Mutating a minibinder against a DNA ligase D phosphoesterase domain

The target was the DNA ligase D 3'-phosphoesterase domain-containing protein of an Acidobacteriota bacterium, possibly just one domain of it. The site was a patch of strands and loops where hydrophobic side chains lay among arginines. Nothing was measured in a laboratory: every structure and every effect described here came from a computed prediction.

Target sequence: MVSRFKVHRHRTGRPHFDLRVIEGDRLRNWSLLRQPPVRSGERRLAVERESLAAADLDRRSFHEEAFGDGDVTTWDEGEVSVTLIGANKLVLDFQGTRLNGRYEIRRLRWYPGNRWLLLKA

Starting binder, a helical protein of 73 residues: DEDSEKRDEAMDKLWEKMNELLDEYPRSGRSARSRRKAVEAFRKNFSKFSKKFPNSGFSMDDFVEMFEEILDQ

Here is the predicted structure of the unmutated complex.
Amino acid sequence: MVSRFKVHRHRTGRPHFDLRVIEGDRLRNWSLLRQPPVRSGERRLAVERESLAAADLDRRSFHEEAFGDGDVTTWDEGEVSVTLIGANKLVLDFQGTRLNGRYEIRRLRWYPGNRWLLLKA
Amino acid sequence: DEDSEKRDEAMDKLWEKMNELLDEYPRSGRSARSRRKAVEAFRKNFSKFSKKFPNSGFSMDDFVEMFEEILDQ
Repeated sequence: MVSRFKVHRHRTGRPHFDLRVIEGDRLRNWSLLRQPPVRSGERRLAVERESLAAADLDRRSFHEEAFGDGDVTTWDEGEVSVTLIGANKLVLDFQGTRLNGRYEIRRLRWYPGNRWLLLKA
Repeated sequence: DEDSEKRDEAMDKLWEKMNELLDEYPRSGRSARSRRKAVEAFRKNFSKFSKKFPNSGFSMDDFVEMFEEILDQ
């Protein structure tokens, strides 16, 4: 299913990246302590956060509520083709500027169960 | 509550160390030596966590197994 995504970069407080992907009516949300993979074979650990409504992808107040100023920037955005493989894996074919091509994100057996591995194929 | 916050911070540091180890053990150019080195580094860092939070209930063997699975992705 073709969908939309955004990646926000947060430079202050606890620096991180948020990967947000529309899946149906929900906005899936993963936090990464490092830049998402941009070269084939790169891997990043991610923590899934509480999902939001899909309409929140473009909400300005969401941006301001969370972070407030120019220390939060859009790092990438675009279309993404999403394929669910059970509850624990997504294949993501990104059409962004920095994120492009086939990626996988897979849930890990890590306690407390919200930990994922993001891989660029 | 304060102990839970400190534990979560320590777990985040362990989590970030895993990211570093994955970069040091790339999917291309894998070797048994580099894999052993990555696993040994993880064991060392997890041991620091376990000493600081001995009642956490986290098993070294389970976490090393999980890290090895991640390394091999």

At the outset, the binder's first and third helices covered the target's Leu45, Leu108, Trp110 and Leu117, while its acidic residues paired with the target's Arg14, Arg34, Arg44 and Arg109. A script chose the mutations, all in the binder, and each variant was built on and compared with the best design so far, the incumbent.

The first variant combined Met11Glu, Asp12Asn, Phe63Lys and Met66Arg. Met11 had grazed the target's Trp110 and Arg115, Asp12 had paired with Arg14, Phe63 had rested on Trp110, and Met66 on Arg109 and Trp110. In silico, these mutations should lower affinity greatly. No reliable pose emerged. Putting charges around the target's Trp110, two of them positive on an arginine-rich surface, was a plausible cause.

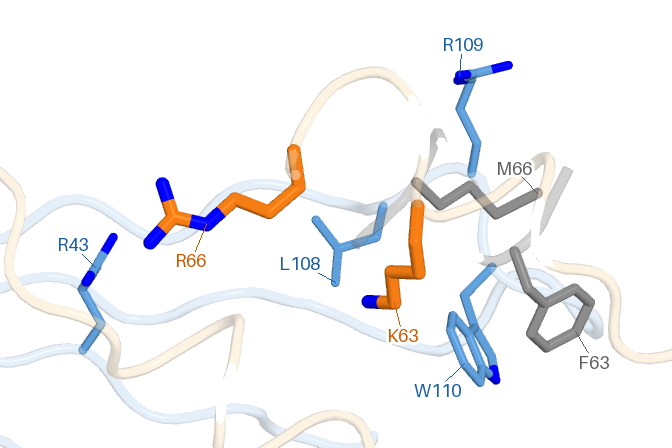
Met66Arg and Phe63Lys laid onto the earlier pose near target Arg109 and Trp110, with old side chains gray, new ones orange and target residues blue. Throughout, dashed lines are the polar contacts of just the one model drawn; a bond that most other predictions lack is treated as absent in the text.

Next came Trp15Phe, Asn19Ser, Met66Gly and Gln73Ser. Trp15 had lain against the target's Leu45, Leu108, Trp110 and Arg115, and Asn19 had touched Arg34 and hydrogen-bonded to the Leu45 backbone. Met66 had covered Arg109 and Trp110, and Gln73 had touched Leu117. The predicted verdict was an improved binder, and all four mutations were carried forward. Phe15 met the target's Trp110, Tyr111 and Arg115, Ser73 hydrogen-bonded to Arg106, and Asp12 paired with Arg115, while Ser19 and Gly66 made little contact. Smaller side chains may have let the helices settle better, though the credit could not be divided.

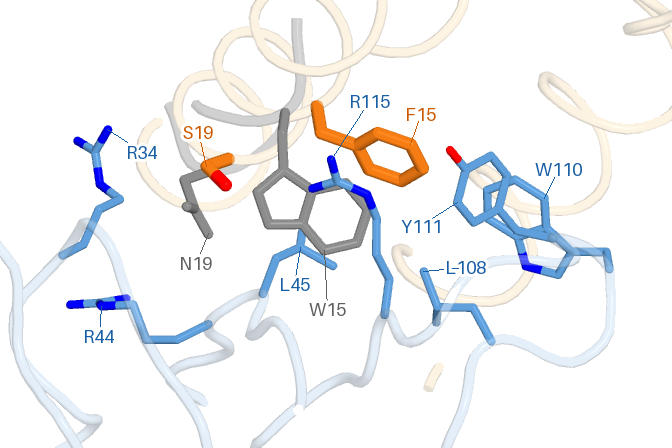
Trp15Phe and Asn19Ser with target Arg34, Leu45, Trp110, Tyr111 and Arg115.

Phe58Leu changed a binder loop residue that sat against the target's Tyr111 and Pro112. Placed in the incumbent, it shifted predicted binding unfavorably. Leu58 found no steady contact, and Ser73 lost its hydrogen bond to the target's Arg106. Leucine probably could not match the ring's reach toward Tyr111.

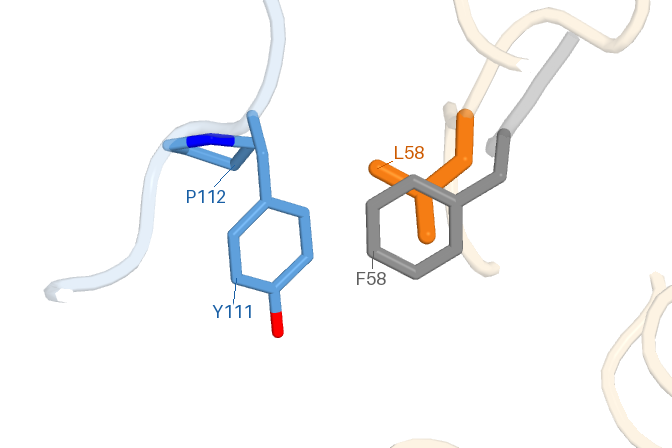
Phe58Leu beside target Tyr111 and Pro112.

Glu16Lys and Glu69Tyr replaced two binder acids, the first touching the target's Leu33 and the second just reaching Arg106 and Trp110. With both in place, modelled binding was much weaker than the incumbent's. Tyr69 lay on the target's Trp110, but Lys16 held no contact, Phe15 left Trp110 and Phe58 left Tyr111. A more positive binder probably suited this basic site poorly.

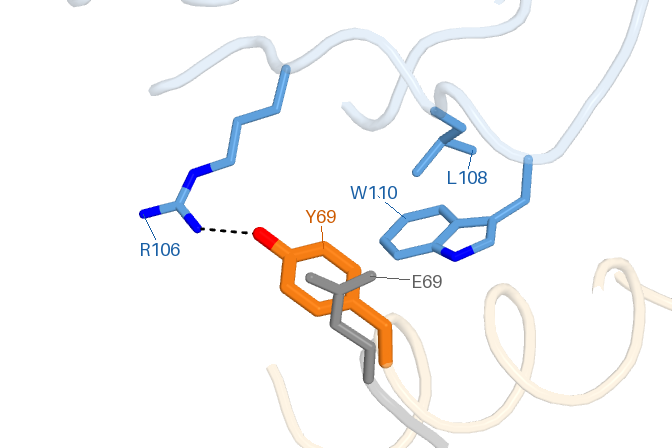
Glu69Tyr near target Arg106, Leu108 and Trp110.

Another variant carried Asp12Val, Phe15Leu, Phe63Glu and Leu71Gln. Asp12 had paired with the target's Arg115, both phenylalanines had contacted Trp110 and Tyr111, and Leu71 had made a backbone hydrogen bond with Arg43. Predicted recognition of the target was far poorer, with no dependable pose. Losing a salt bridge and two aromatic rings together offered several possible causes.

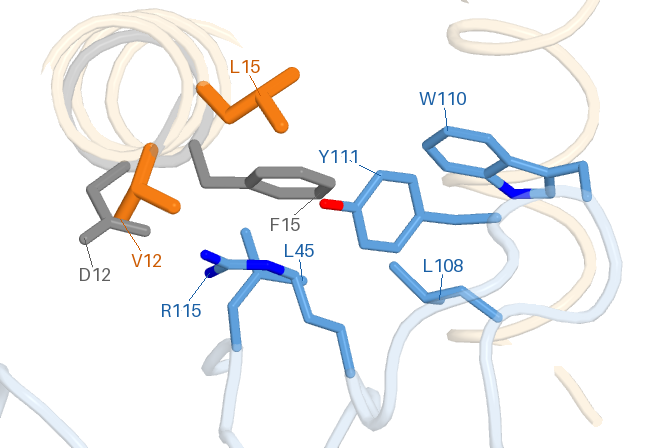
Phe15Leu and Asp12Val laid onto the earlier pose by target Trp110, Tyr111 and Arg115.

Met11Ala, Phe15Trp, Ser19Glu and Ser73Met followed. Met11 had touched the target's Tyr111, Phe15 had met Trp110, Tyr111 and Arg115, Ser19 had skimmed Arg34 and Leu45, and Ser73 had bonded to Arg106. The computed binding outlook was strongly negative. Yet Trp15 reached the target's Leu45 and Leu108, Glu19 paired with Arg34, Ala11 made a backbone bond with Tyr111, and Met73 lay on Arg106. The binder's Tyr25 lost its bond to Arg43 and Phe58 left Tyr111, but the contacts did not explain so large a drop.

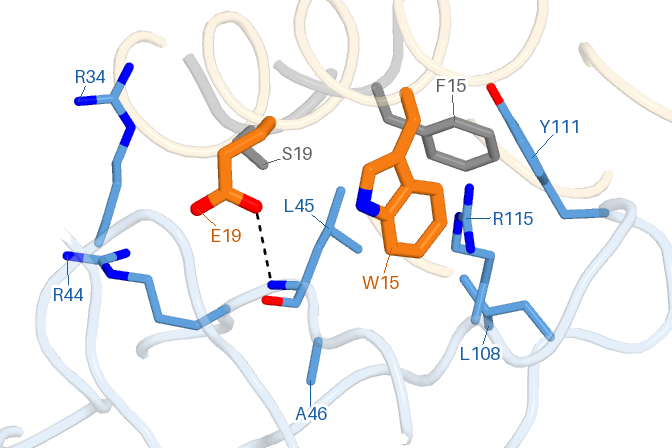
Phe15Trp and Ser19Glu among target Arg34, Leu45, Leu108, Tyr111 and Arg115.

Phe15Trp was then paired with Leu22Glu. Phe15 still lay against the target's Trp110, Tyr111 and Arg115, and Leu22 lightly touched Arg43, Leu45 and Leu117. In silico, the pair should reduce affinity sharply, and the complex could not be placed with confidence. Since the starting binder had accommodated Trp15, a carboxylate beside the target's leucines was the likelier culprit.

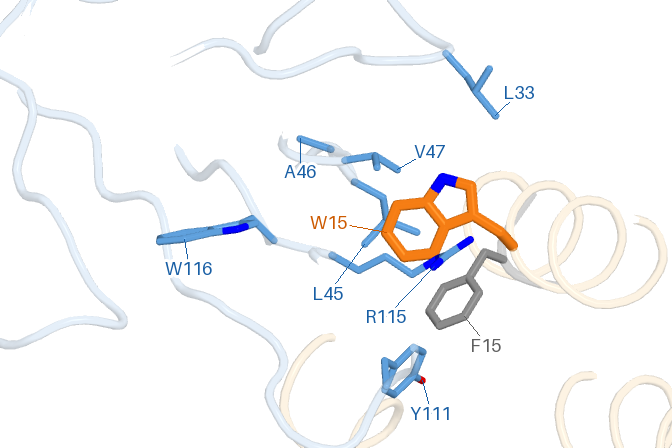
Phe15Trp near target Leu45, Val47, Tyr111 and Arg115.

Tyr25Glu and Ile70Phe altered two binder residues that made backbone hydrogen bonds with the target's Arg43; Ile70 also nestled against Leu108 and Leu117. The predicted verdict was a severely impaired binder, without a trustworthy pose. A ring may have been too bulky between those leucines, or losing Tyr25 may have disturbed the binder's own packing.

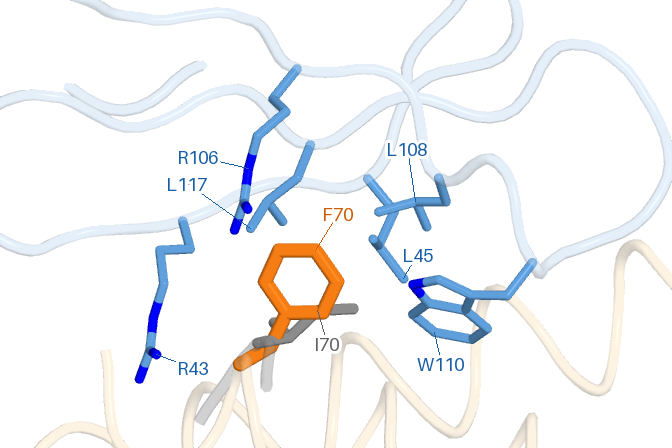
Ile70Phe with target Arg43, Leu108, Trp110 and Leu117.

Ser19Ile and Leu71Tyr came next. Ser19 had only brushed the target's Arg34 and Leu45, and Leu71 had bonded through its backbone to Arg43. Placed in the incumbent, they made predicted binding far less favorable. The pose moved: Ile19 pressed on the target's Arg43, Arg44 and Leu45, Tyr71 made no lasting contact, and Asp23 lost its salt bridge to Arg34. The extra bulk may have pushed the binder out of register.

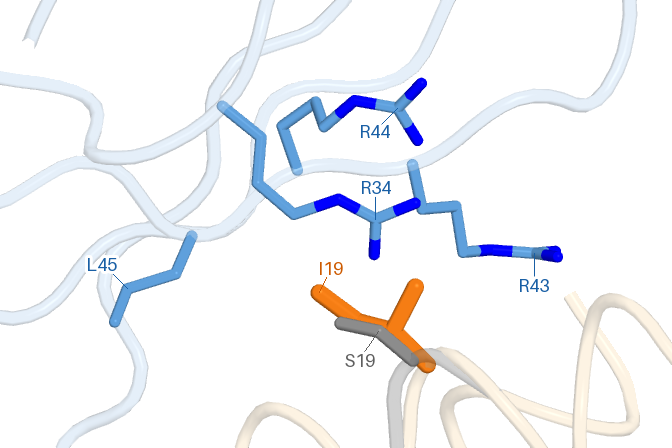
Ser19Ile by target Arg34, Arg43, Arg44 and Leu45, with the old binder laid onto the new pose.

Gly57Pro changed a binder loop residue with no steady target contact, and Asp62Ile a third-helix residue at the fringe of the target's Trp110. With these in place, modelled binding was stronger than the incumbent's, and both were kept. Neither new residue gained contacts. Instead, Met11 added a backbone bond with the target's Tyr111 and reached Pro112, Phe15 traded Trp110 for Ala46, and Phe58 left Tyr111. The effect seemed indirect, perhaps from a stiffer loop or a less polar neighbor for Trp110.

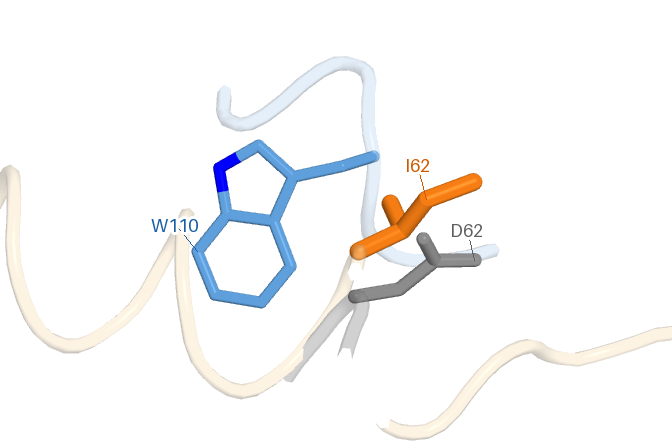
Asp62Ile beside target Trp110.

The following variant held Met11Ala, Glu20Tyr, Arg27Tyr and Arg30Asp. Met11 had engaged the target's Tyr111 and Pro112, Glu20 had grazed Arg34, Arg27 had touched Gly41, and Arg30 had sat near the like-charged Arg43. Recognition was predicted to be much poorer, and no convincing pose was found. Lost Met11 packing may have outweighed any relief of repulsion, but the other mutations could equally have been responsible.

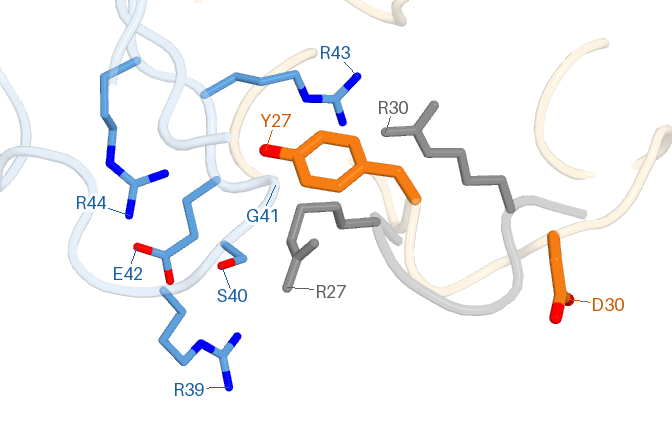
Arg27Tyr and Arg30Asp laid onto the earlier pose along target Gly41, Glu42 and Arg43.

Gly66Met restored the starting residue where glycine had scarcely touched the target's Trp110. The computed outlook for binding was negative. Met66 again covered the target's Arg109 and Trp110, and the binder's Met11, Leu14 and Phe15 also met Trp110. However, Met11 lost Pro112 and its bond to Tyr111, and Phe15 lost Ala46. This lone mutation suggested that the space left by glycine allowed a better seating on the target's loop.

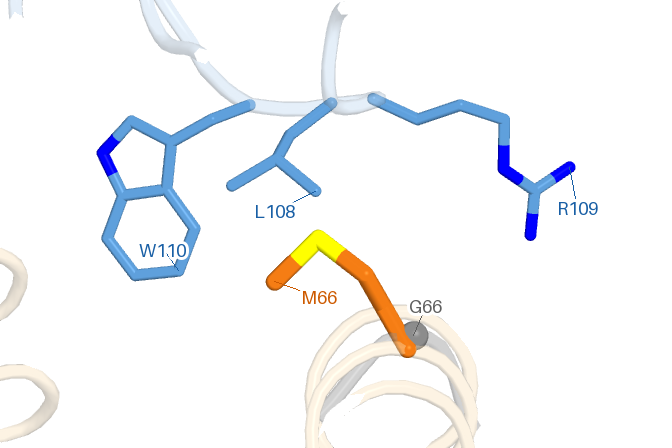
Gly66Met against target Leu108, Arg109 and Trp110.

Glu20Asp was tried with Phe63Ala. Glu20 had been marginally in touch with the target's Arg34, while Phe63 had spanned Trp110, Tyr111 and Pro112. In silico, this variant should have lower affinity. Asp20 formed a salt bridge with the target's Arg34, but Ala63 hardly reached Trp110. Although the binder's Phe58 picked up Trp110 and Tyr111, these gains apparently could not replace the missing ring.

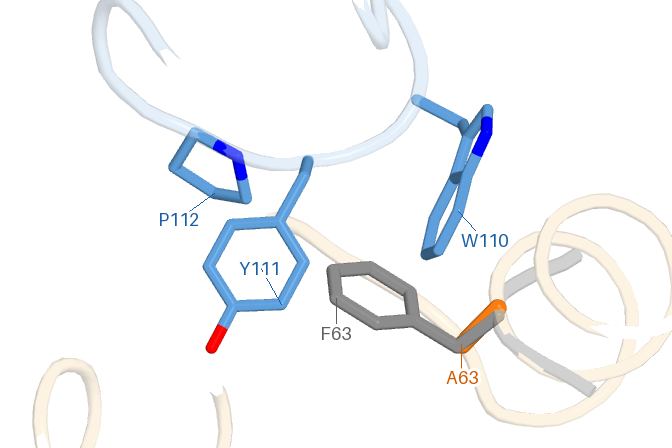
Phe63Ala facing target Trp110, Tyr111 and Pro112.

Leu14Lys, Ile62Leu, Phe63Asn and Leu71Ile were introduced together. Leu14 and Ile62 had skimmed the target's Tyr111 and Trp110 respectively, Phe63 had covered both plus Pro112, and Leu71 had bonded to Arg43. The predicted verdict was a greatly impaired binder with no reliable pose. The polar replacements at 14 and 63, next to the target's aromatic loop, were more suspect than the two conservative swaps.

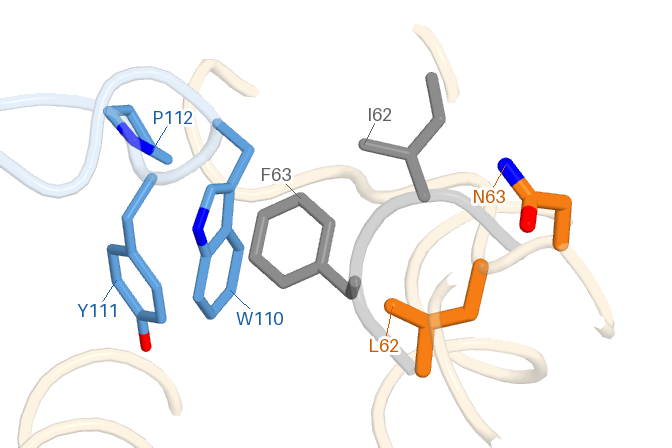
Phe63Asn and Ile62Leu laid onto the earlier pose at target Trp110, Tyr111 and Pro112.

Arg30His replaced the binder's positive charge near the target's Arg43. Placed in the incumbent, it left predicted binding about where it was, and it was not adopted. His30 made no steady contact, Phe15 lost the target's Ala46 and Val47, and Arg27 left Gly41. Either the repulsion had cost little, or those losses offset its removal.

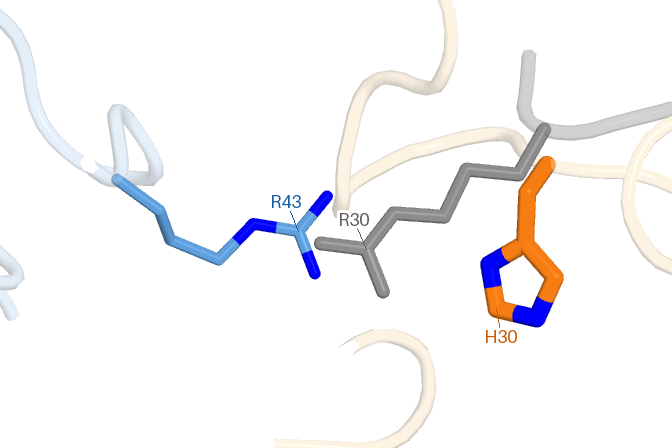
Arg30His near target Arg43.

Phe15Glu, Met18Leu, Ile70Gln and Ser73Trp made up another variant. Phe15 had stretched from the target's Leu45, Ala46 and Val47 to Tyr111 and Arg115, and Met18 had touched Leu45, Trp110 and Tyr111. Ile70 had met Leu108, Trp110 and Leu117 and, like Ser73, made a backbone bond with Arg43. With all four in place, modelled binding was far weaker, and the pose was unresolved. Polar groups at 15 and 70 probably undermined the hydrophobic center of the interface.

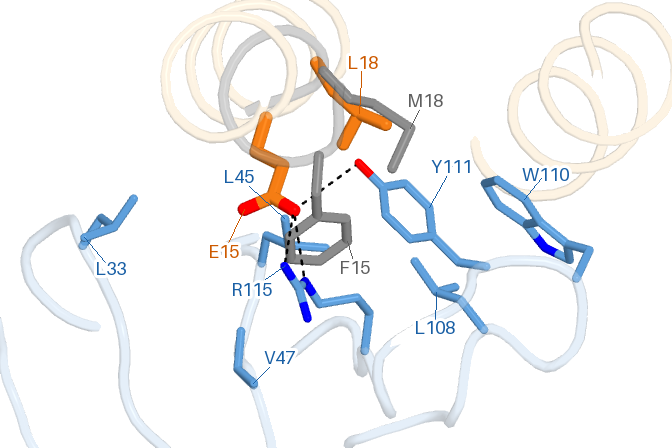
Phe15Glu and Met18Leu with target Leu45, Val47, Trp110, Tyr111 and Arg115.

Pro26Asp changed a residue near the end of the binder's first helix that had no steady target contact. Predicted recognition was better, and this variant became the incumbent. Asp26 formed a salt bridge with the target's Arg43, and the binder's Arg30 hydrogen-bonded to the backbone of Gly41 as Arg27 withdrew from it. The acid likely helped by offsetting two nearby positive charges, though removing proline may also have eased the helix.

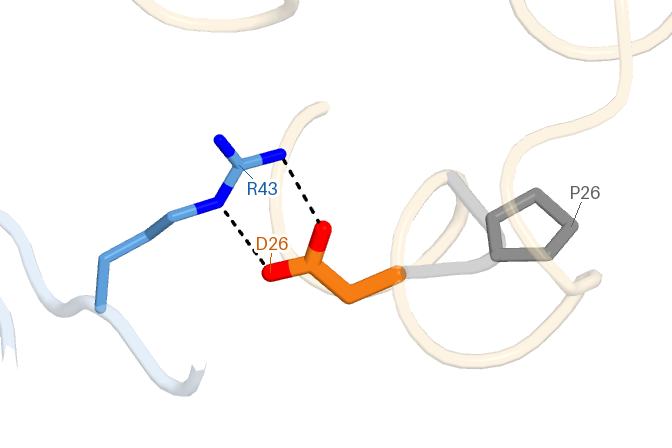
Pro26Asp beside target Arg43.

Phe58Leu was tried again, now that Phe58 touched only the target's Pro112. The computed binding outlook was neutral, and the incumbent stayed. Leu58 kept that contact. Leucine seemed adequate for Pro112 alone, whereas the ring had mattered when it also reached Tyr111, a reminder that a mutation's effect depends on its background.

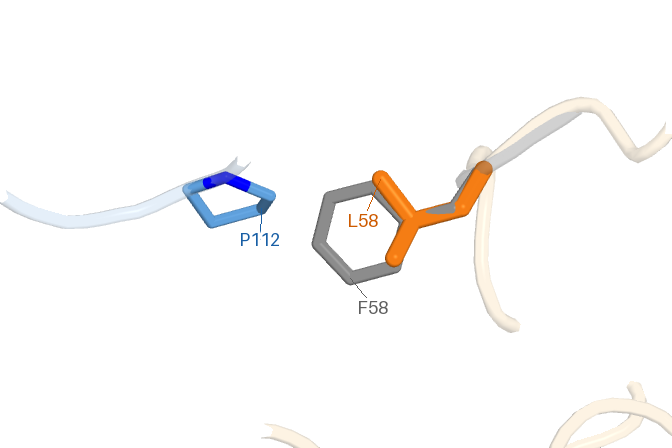
Phe58Leu beside target Pro112.

Leu22Met was combined with Phe63Gln. Leu22 had rested on the target's Arg43 and Leu45, and Phe63 on Trp110, Tyr111 and Pro112. In silico, these should cut affinity substantially. Met22 exchanged the target's Leu45 for Leu117, Gln63 offered only a hydrogen bond to the Trp110 backbone, and Glu16 lost a salt bridge with Arg14. That hydrogen bond was probably a poor substitute for aromatic packing.

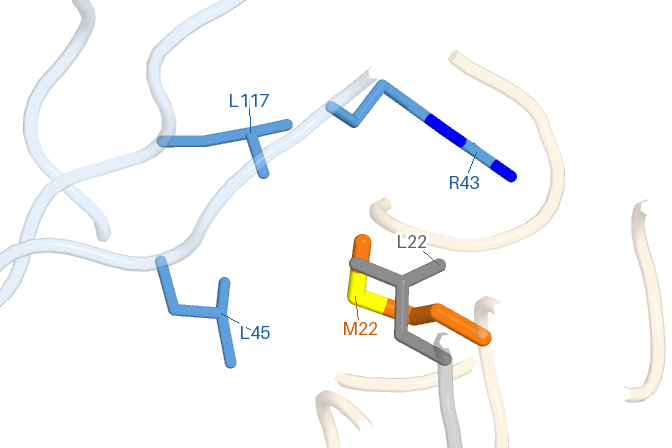
Leu22Met among target Arg43, Leu45 and Leu117.

The best design overall was therefore the Pro26Asp variant, which also carried Trp15Phe, Asn19Ser, Gly57Pro, Asp62Ile, Met66Gly and Gln73Ser. It was predicted to bind far better than the starting binder, with a confidently modelled interface.

Final binder: DEDSEKRDEAMDKLFEKMSELLDEYDRSGRSARSRRKAVEAFRKNFSKFSKKFPNSPFSMDIFVEGFEEILDS

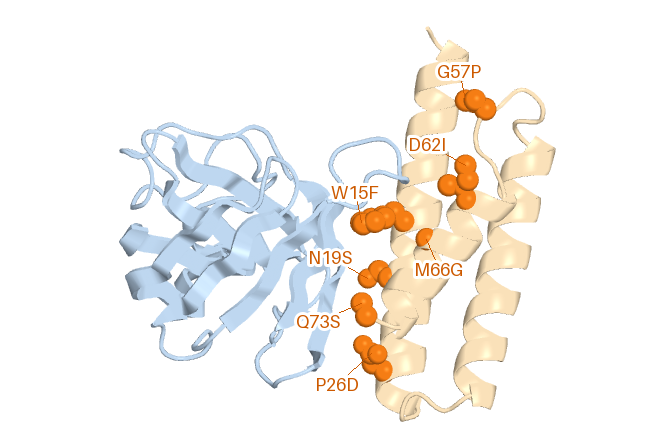
The whole final complex, with the target pale blue, the binder pale orange and side chains that differ from the start as orange spheres.

For this target, the predictions favored a hydrophobic center. The binder's Phe15 bridged the target's Leu45 strand and Tyr111, Met11 and Phe63 gripped the loop around Tyr111 and Pro112, Met18 and Leu22 covered Leu45, and Ile70 filled the space by Leu108 and Leu117. Every variant that replaced Phe63 or Phe15 fared worse, although always with other mutations present. Position 58 accepted leucine once its only partner was Pro112.

At the rim, the predictions favored acids facing the target's arginines: Asp12 with Arg115, Glu16 with Arg14, Asp23 with Arg34 and Asp26 with Arg43, only the last tested alone. Arg43 also made backbone hydrogen bonds with binder positions 70, 71 and 73. Glycine was preferred to methionine at 66, small serines at 19 and 73 with less certainty, and Pro57 and Ile62 as a pair. The predictions argued against polar residues in the center, added positive charge, and extra bulk at 19, 66 or 70, even where a larger side chain made new contacts.